Designing a minibinder against a bacterial DUF669 protein

A phenylalanine on a short strand of this bacterial DUF669 domain-containing protein lies between a helix and a strand of the starting 68-residue minibinder. All structures and binding effects described here come from computation, not measurement, and may be mistaken.

Target sequence: MPLAEKLNNQQLHEFKKIQEDDFEGYFEAGEPRPLIPEGIYKARFIEIQKGQWNGTPKIYLWFQIIEPYEYEGVKIRMLMNAYRKPSNGSNYYKAWVIANGSKPARIDRMSPDIFKGRIFEVFVETVKPKNKAGFYEPESLHYSKIACLIKYIE

Starting binder: SPARRAALRAGVQAAFENQLRRIDTSKPARRVVDITDADGRRYRVEMNIEAYRPGRPSRAKVTGLEAQ

That phenylalanine is target F27. The binder's first helix covers it and target F23, the binder's third strand pairs with the target backbone at F27 and A29, and the end of the helix reaches the target loop around P32 to L35. Every edit is to the binder, and each design is compared with the parent sequence, the best one so far.

1. Q: What does R22K, at the end of the binder's helix, do? A: It is predicted to stabilize the complex. Lysine lies against target Y71 as arginine did, while binder R9 loses a hydrogen bond to the backbone of target D22. The slimmer side chain may fit better, though the contacts do not show why. R22K is carried forward.

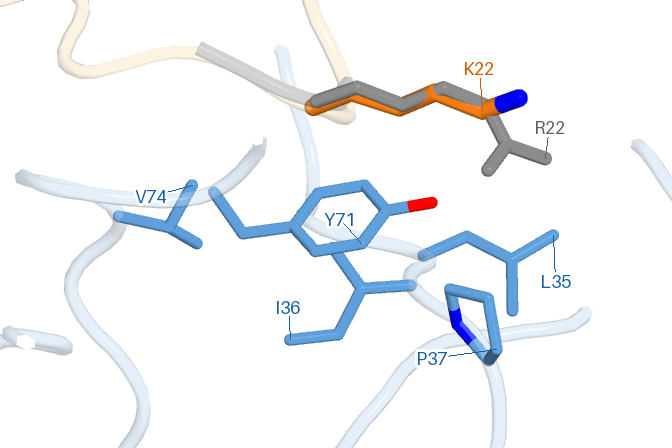
R22K near target L35, Y71 and V74, with the old side chain gray, the new one orange and target residues blue. These views use one predicted model apiece and draw its polar contacts as dashes; the description keeps to bonds found in a majority of the models.

2. Q: How do P2A, T25I, N48D and S58L fare together? A: Computed binding goes up. Binder positions 2 and 48 have no lasting target contact before or after. Loop residue 25 still meets target P32, now with a wholly nonpolar side chain that plausibly suits the proline ring, and strand residue 58 keeps its backbone hydrogen bond to target A29. No one edit can take the credit, and all four join the parent sequence.

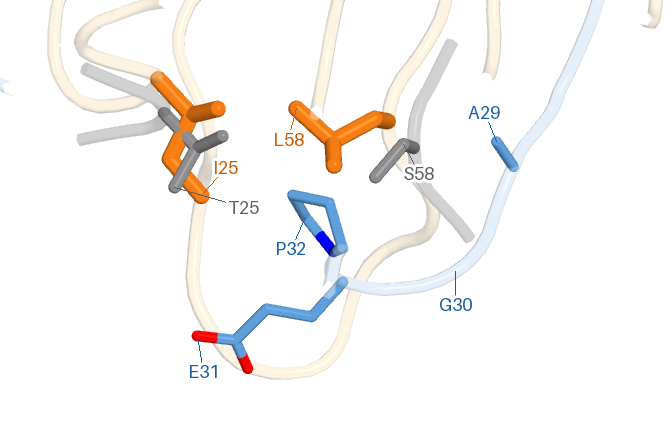
S58L and T25I beside target A29, G30, E31 and P32.

3. Q: What follows from Y52F in a loop and L58V in the third strand? A: The modelled interface deteriorates sharply. Phenylalanine still touches target E31 but lacks the hydroxyl with which tyrosine hydrogen-bonds to it. Valine keeps the backbone bond to target A29, and binder R5 gains a salt bridge to target D22. The missing hydroxyl, the shorter side chain at 58, or both may be responsible. The parent sequence stays.

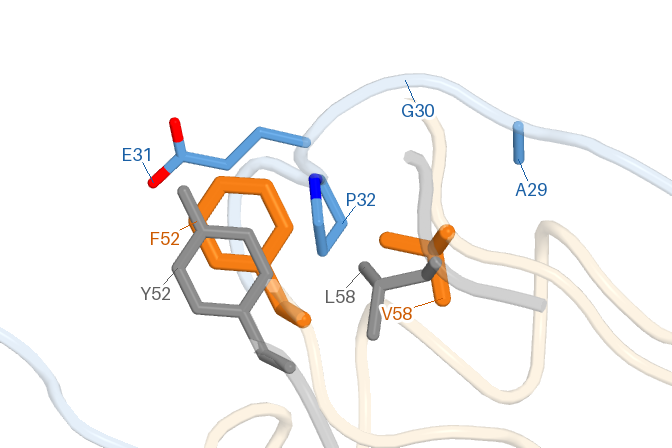
L58V and Y52F with target A29 through P32.

4. Q: How does the design respond to F16V in the helix and I23Y in the next loop? A: It ranks far lower, and its position on the target becomes uncertain. In the parent sequence, F16 spreads across target F27, E28 and A29, while I23 only grazes target V74. Valine probably covers less of that strand, but the added bulk at 23 could also matter. Neither edit is kept.

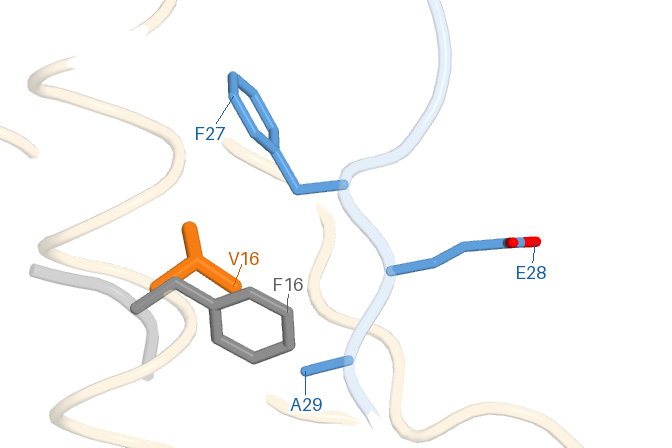
F16V overlaid on the parent pose, by target F27, E28 and A29.

5. Q: What happens with K22R, I25T, E46D and D48N? A: The set is computed to be strongly unfavorable and is dropped. Arginine retains target Y71 and adds a hydrogen bond to the backbone of target L35, but threonine leaves target P32 and merely brushes E31. Binder positions 46 and 48 stay clear of the target. Three edits restore starting residues, so the result agrees with designs 1 and 2, and it shows that an extra hydrogen bond need not improve a design.

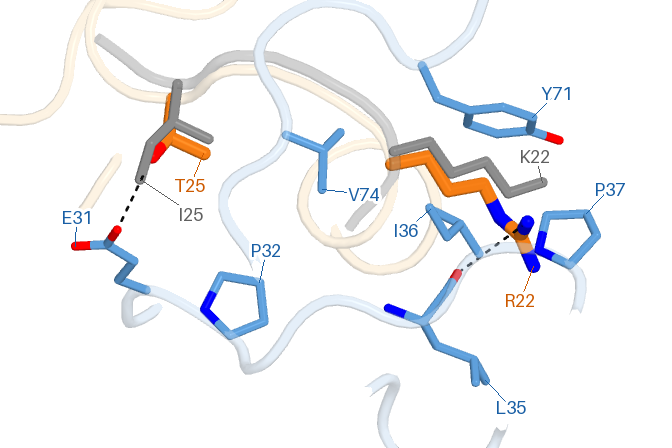
K22R and I25T among target E31, P32, L35 and Y71.

6. Q: What comes of combining R5K, V12A, R21W and A67L? A: They are predicted to destabilize the complex severely, leaving no dependable binding mode. In the parent helix, R5 rests against target D22, V12 against target F23 and F27, and R21 hydrogen-bonds to the target backbone at R33, E139 and H142. Binder A67 has no regular partner. Alanine offers the aromatic rings less surface, and tryptophan cannot reproduce arginine's spread of donors, so there are several possible causes. The edits are discarded.

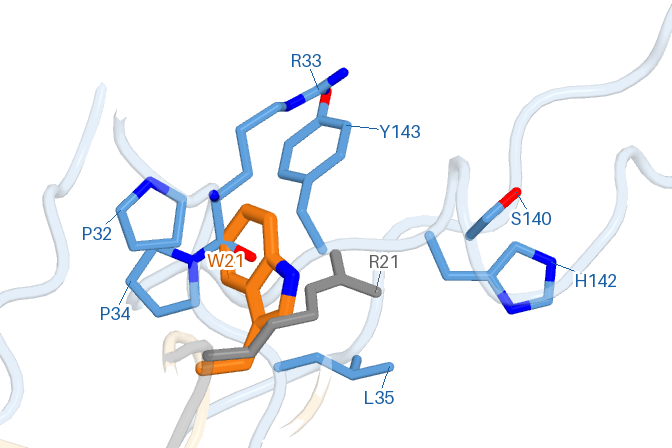
R21W overlaid on the parent pose, near target R33, P34, L35 and H142.

7. Q: Where do F16Y in the helix and A60L in the third strand leave the design? A: Computed binding goes far down, and the binder cannot be placed reliably. Both positions adjoin target F27 in the parent sequence, F16 through its ring and A60 through a backbone hydrogen bond. Enlarging them may crowd the strand pairing, although their effects cannot be separated. The parent sequence is unchanged.

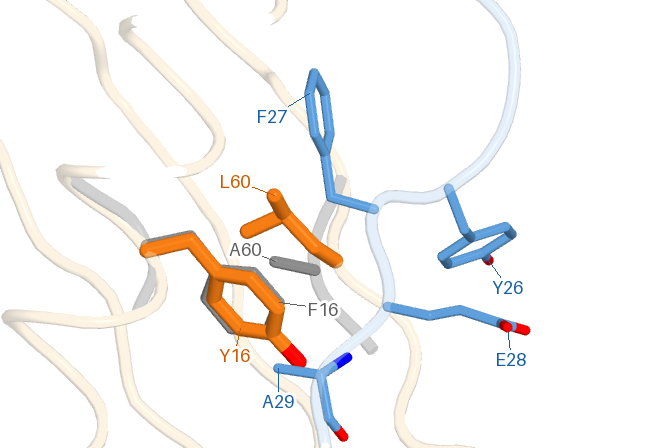
F16Y and A60L overlaid on the parent pose, along target Y26 through A29.

8. Q: What is the effect of the helix edits R9I and R21G? A: This design ranks much lower, with an unsettled pose, and is set aside. Binder R9 normally lies against target F27 and hydrogen-bonds to the backbone of target Y26. Binder R21, besides its hydrogen bonds, contacts target P34 and L35. Neither replacement has a side-chain donor, and glycine may also loosen the helix.

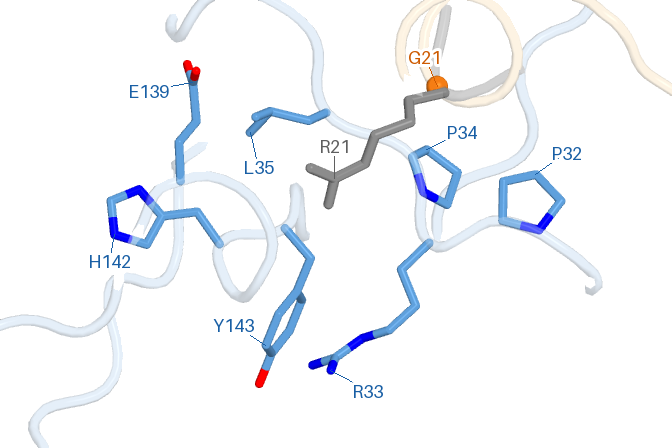
R21G overlaid on the parent pose, by target R33, L35, E139 and H142.

9. Q: How do N18Q in the helix and I25L in the loop turn out? A: The pair is computed to be highly unfavorable and is not retained. Binder position 18 has no persistent target contact as either amide, leucine still meets target P32, and binder L58 gains a contact with target E31. These contacts do not account for so large a drop.

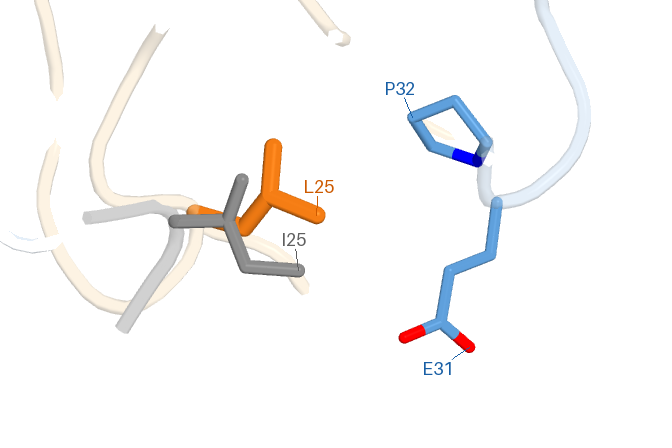
I25L next to target E31 and P32.

10. Q: What does K22Y do at the end of the helix? A: The modelled interface deteriorates greatly, with no trustworthy placement of the binder. Lysine had rested against target Y71. Since it also outranks arginine here, the spot seems to favor a slender, flexible chain over a broad end group or ring. Binder K22 stays.

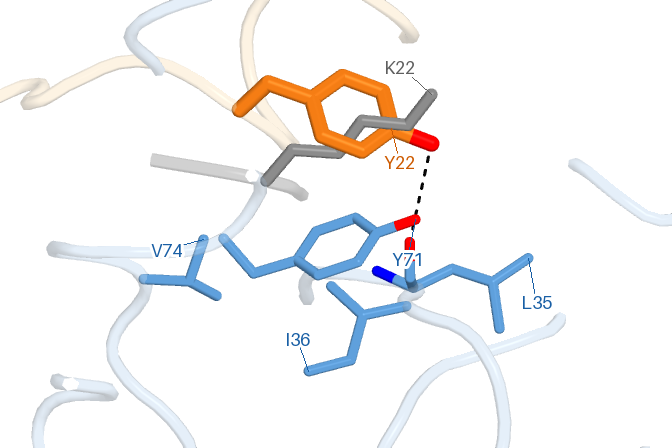
K22Y near target L35, I36, Y71 and V74.

11. Q: What about I25L alone? A: Computed binding goes down, though less than in design 9, which suggests that N18Q added to that loss. Leucine keeps the contact with target P32. Binder R5 gains a salt bridge to target D22, binder R21 reaches target P32 and binder L58 reaches target E31, but binder R9 loses its bond to the backbone of target Y26. Isoleucine's branching close to the backbone may position the loop better, and it is retained.

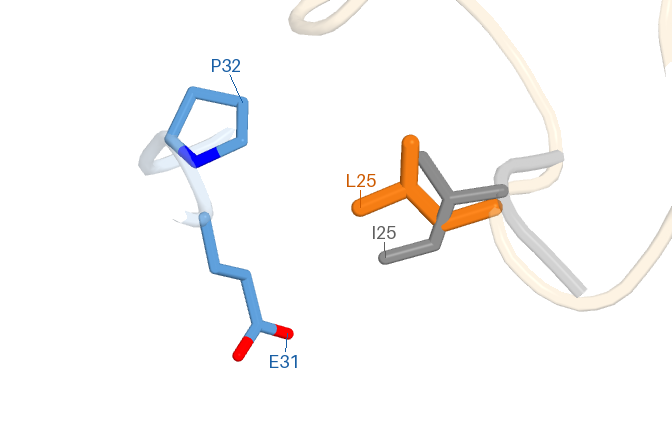
I25L with target E31 and P32.

12. Q: How do R9S in the helix and I23E in the loop compare with the parent sequence? A: They are predicted to destabilize the complex substantially, and the pose is unresolved. Serine is probably too short to reach the backbone of target Y26 or cover target F27 as arginine does. Glutamate puts a charge where isoleucine lightly met the nonpolar target V74. Either could hurt, and both are left behind.

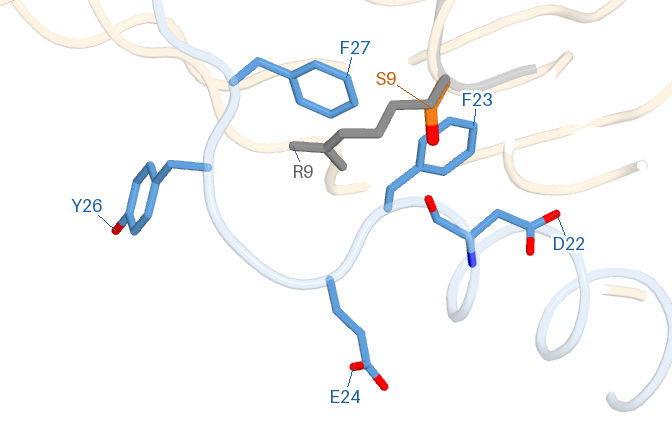
R9S overlaid on the parent pose, near target D22, Y26 and F27.

13. Q: What results from F16V, E50A, R59H and A67W? A: The design ranks far lower and has no convincing docked arrangement. In the parent sequence, F16 covers target F27 to A29, R59 lies along target Y26 and E28, E50 skims target Y26, and A67 has no stable contact. F16V recurs from design 4, which makes it a suspect, but it is again mixed with other edits. None is carried forward.

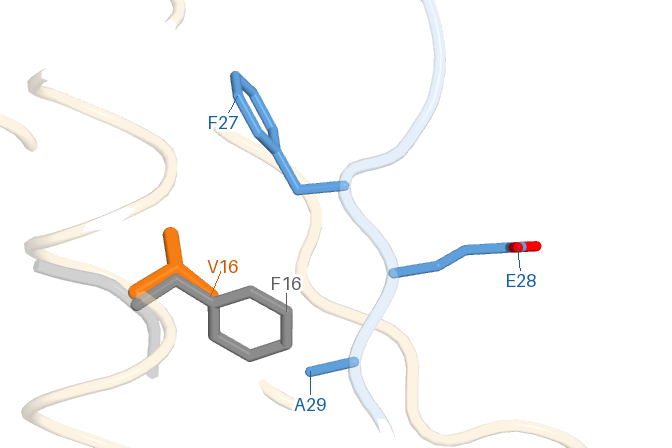
F16V overlaid on the parent pose, against target F27, E28 and A29.

14. Q: What happens with D24Q in the loop and L65T in the third strand? A: Computed binding goes steeply down, and where the binder sits is unclear. Binder D24 had nestled against target G73, and binder L65 against target F23. Glutamine may be too long for the first spot, or threonine too small and polar for the second. The parent sequence stands.

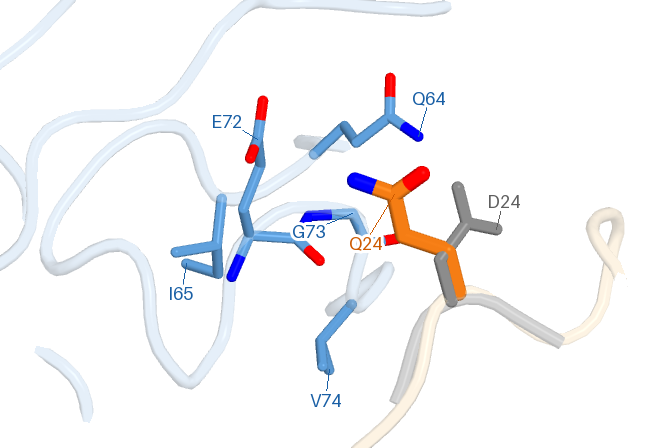
D24Q overlaid on the parent pose, near target E72, G73 and V74.

15. Q: What does the single helix edit R21E do? A: It is computed to be very unfavorable, and no reliable pose emerges. Arginine donates hydrogen bonds to the backbone oxygens of target R33, E139 and H142, whereas glutamate would face them with acceptors and a negative charge. This isolated edit supports a need for arginine's donors, consistent with designs 6 and 8. Binder R21 remains.

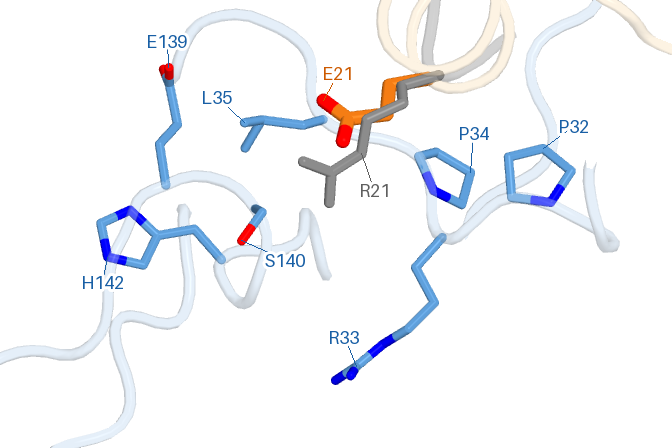
R21E overlaid on the parent pose, among target R33, L35, E139 and H142.

16. Q: How do L8N in the helix and E46R in the second strand fare? A: The modelled interface improves. Asparagine keeps leucine's contact with target F23 and adds a hydrogen bond to target D22. Binder R9 now lies against target D22 and bonds to the backbone of D22 and E24, while binder Q13 loses contact with target F27. Binder position 46 remains off the interface, though its charge reversal might suit this acidic site. The cause is not isolated, and both edits enter the parent sequence.

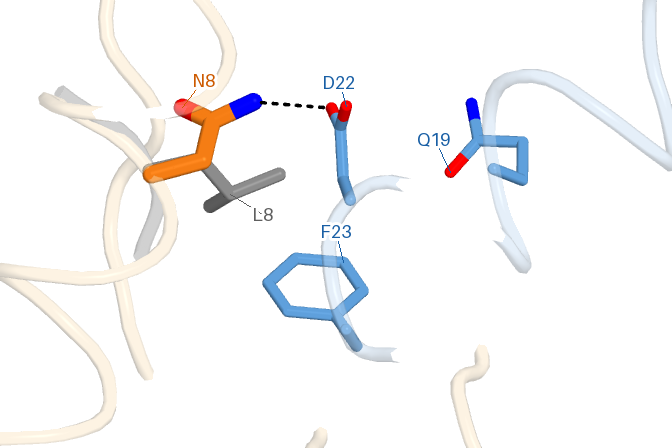
L8N beside target Q19, D22 and F23.

17. Q: What does L58A do in the third strand? A: It is predicted to destabilize the complex greatly. The backbone bond to target A29 survives, and binder R21 gains a hydrogen bond to the backbone of target S140, so the contacts offer no explanation. Leucine's bulk may support the local structure, which would fit the lower-ranked designs carrying serine or valine here. Binder L58 stays.

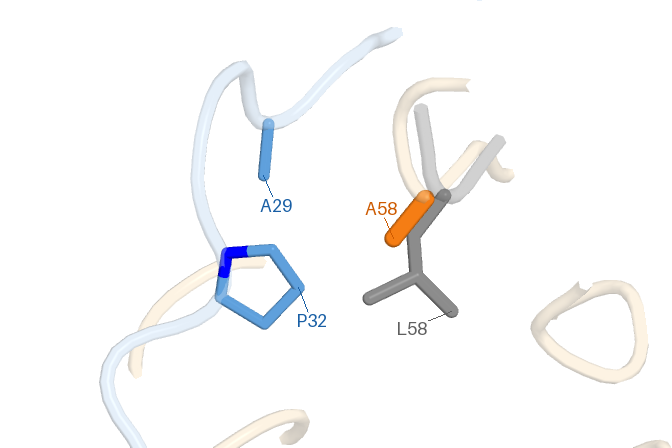
L58A near target A29 and P32, with the old binder laid onto the new pose.

Design 16 is the best overall and ranks far above the start, with a confidently predicted interface. It carries P2A, L8N, R22K, T25I, E46R, N48D and S58L.

Final binder: SAARRAANRAGVQAAFENQLRKIDISKPARRVVDITDADGRRYRVRMDIEAYRPGRPLRAKVTGLEAQ

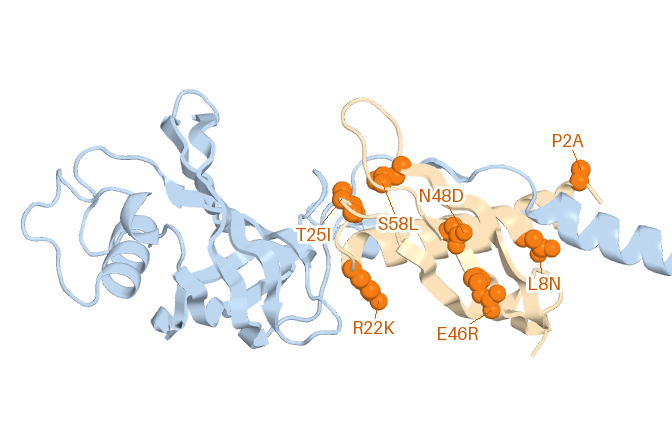
The final complex, with the target pale blue, the binder pale orange and side chains that differ from the start as orange spheres.

The predictions favor a binder that pairs its strand with target F27 and A29 through positions 60 and 58, and covers target F23 and F27 with nonpolar side chains such as V12, F16, V62 and L65. Single edits give the firmest preferences: arginine at 21 for the target's backbone oxygens, lysine at 22 against target Y71, isoleucine at 25 against target P32, and leucine at 58. Combined edits tentatively support hydrogen-bonding side chains at binder N8 and R9 near target D22, and at binder Y52 near target E31. The predictions disfavor an acid at 21, a tyrosine at 22, leucine at 25 and a small residue at 58, and they suggest caution about resizing F16 or A60.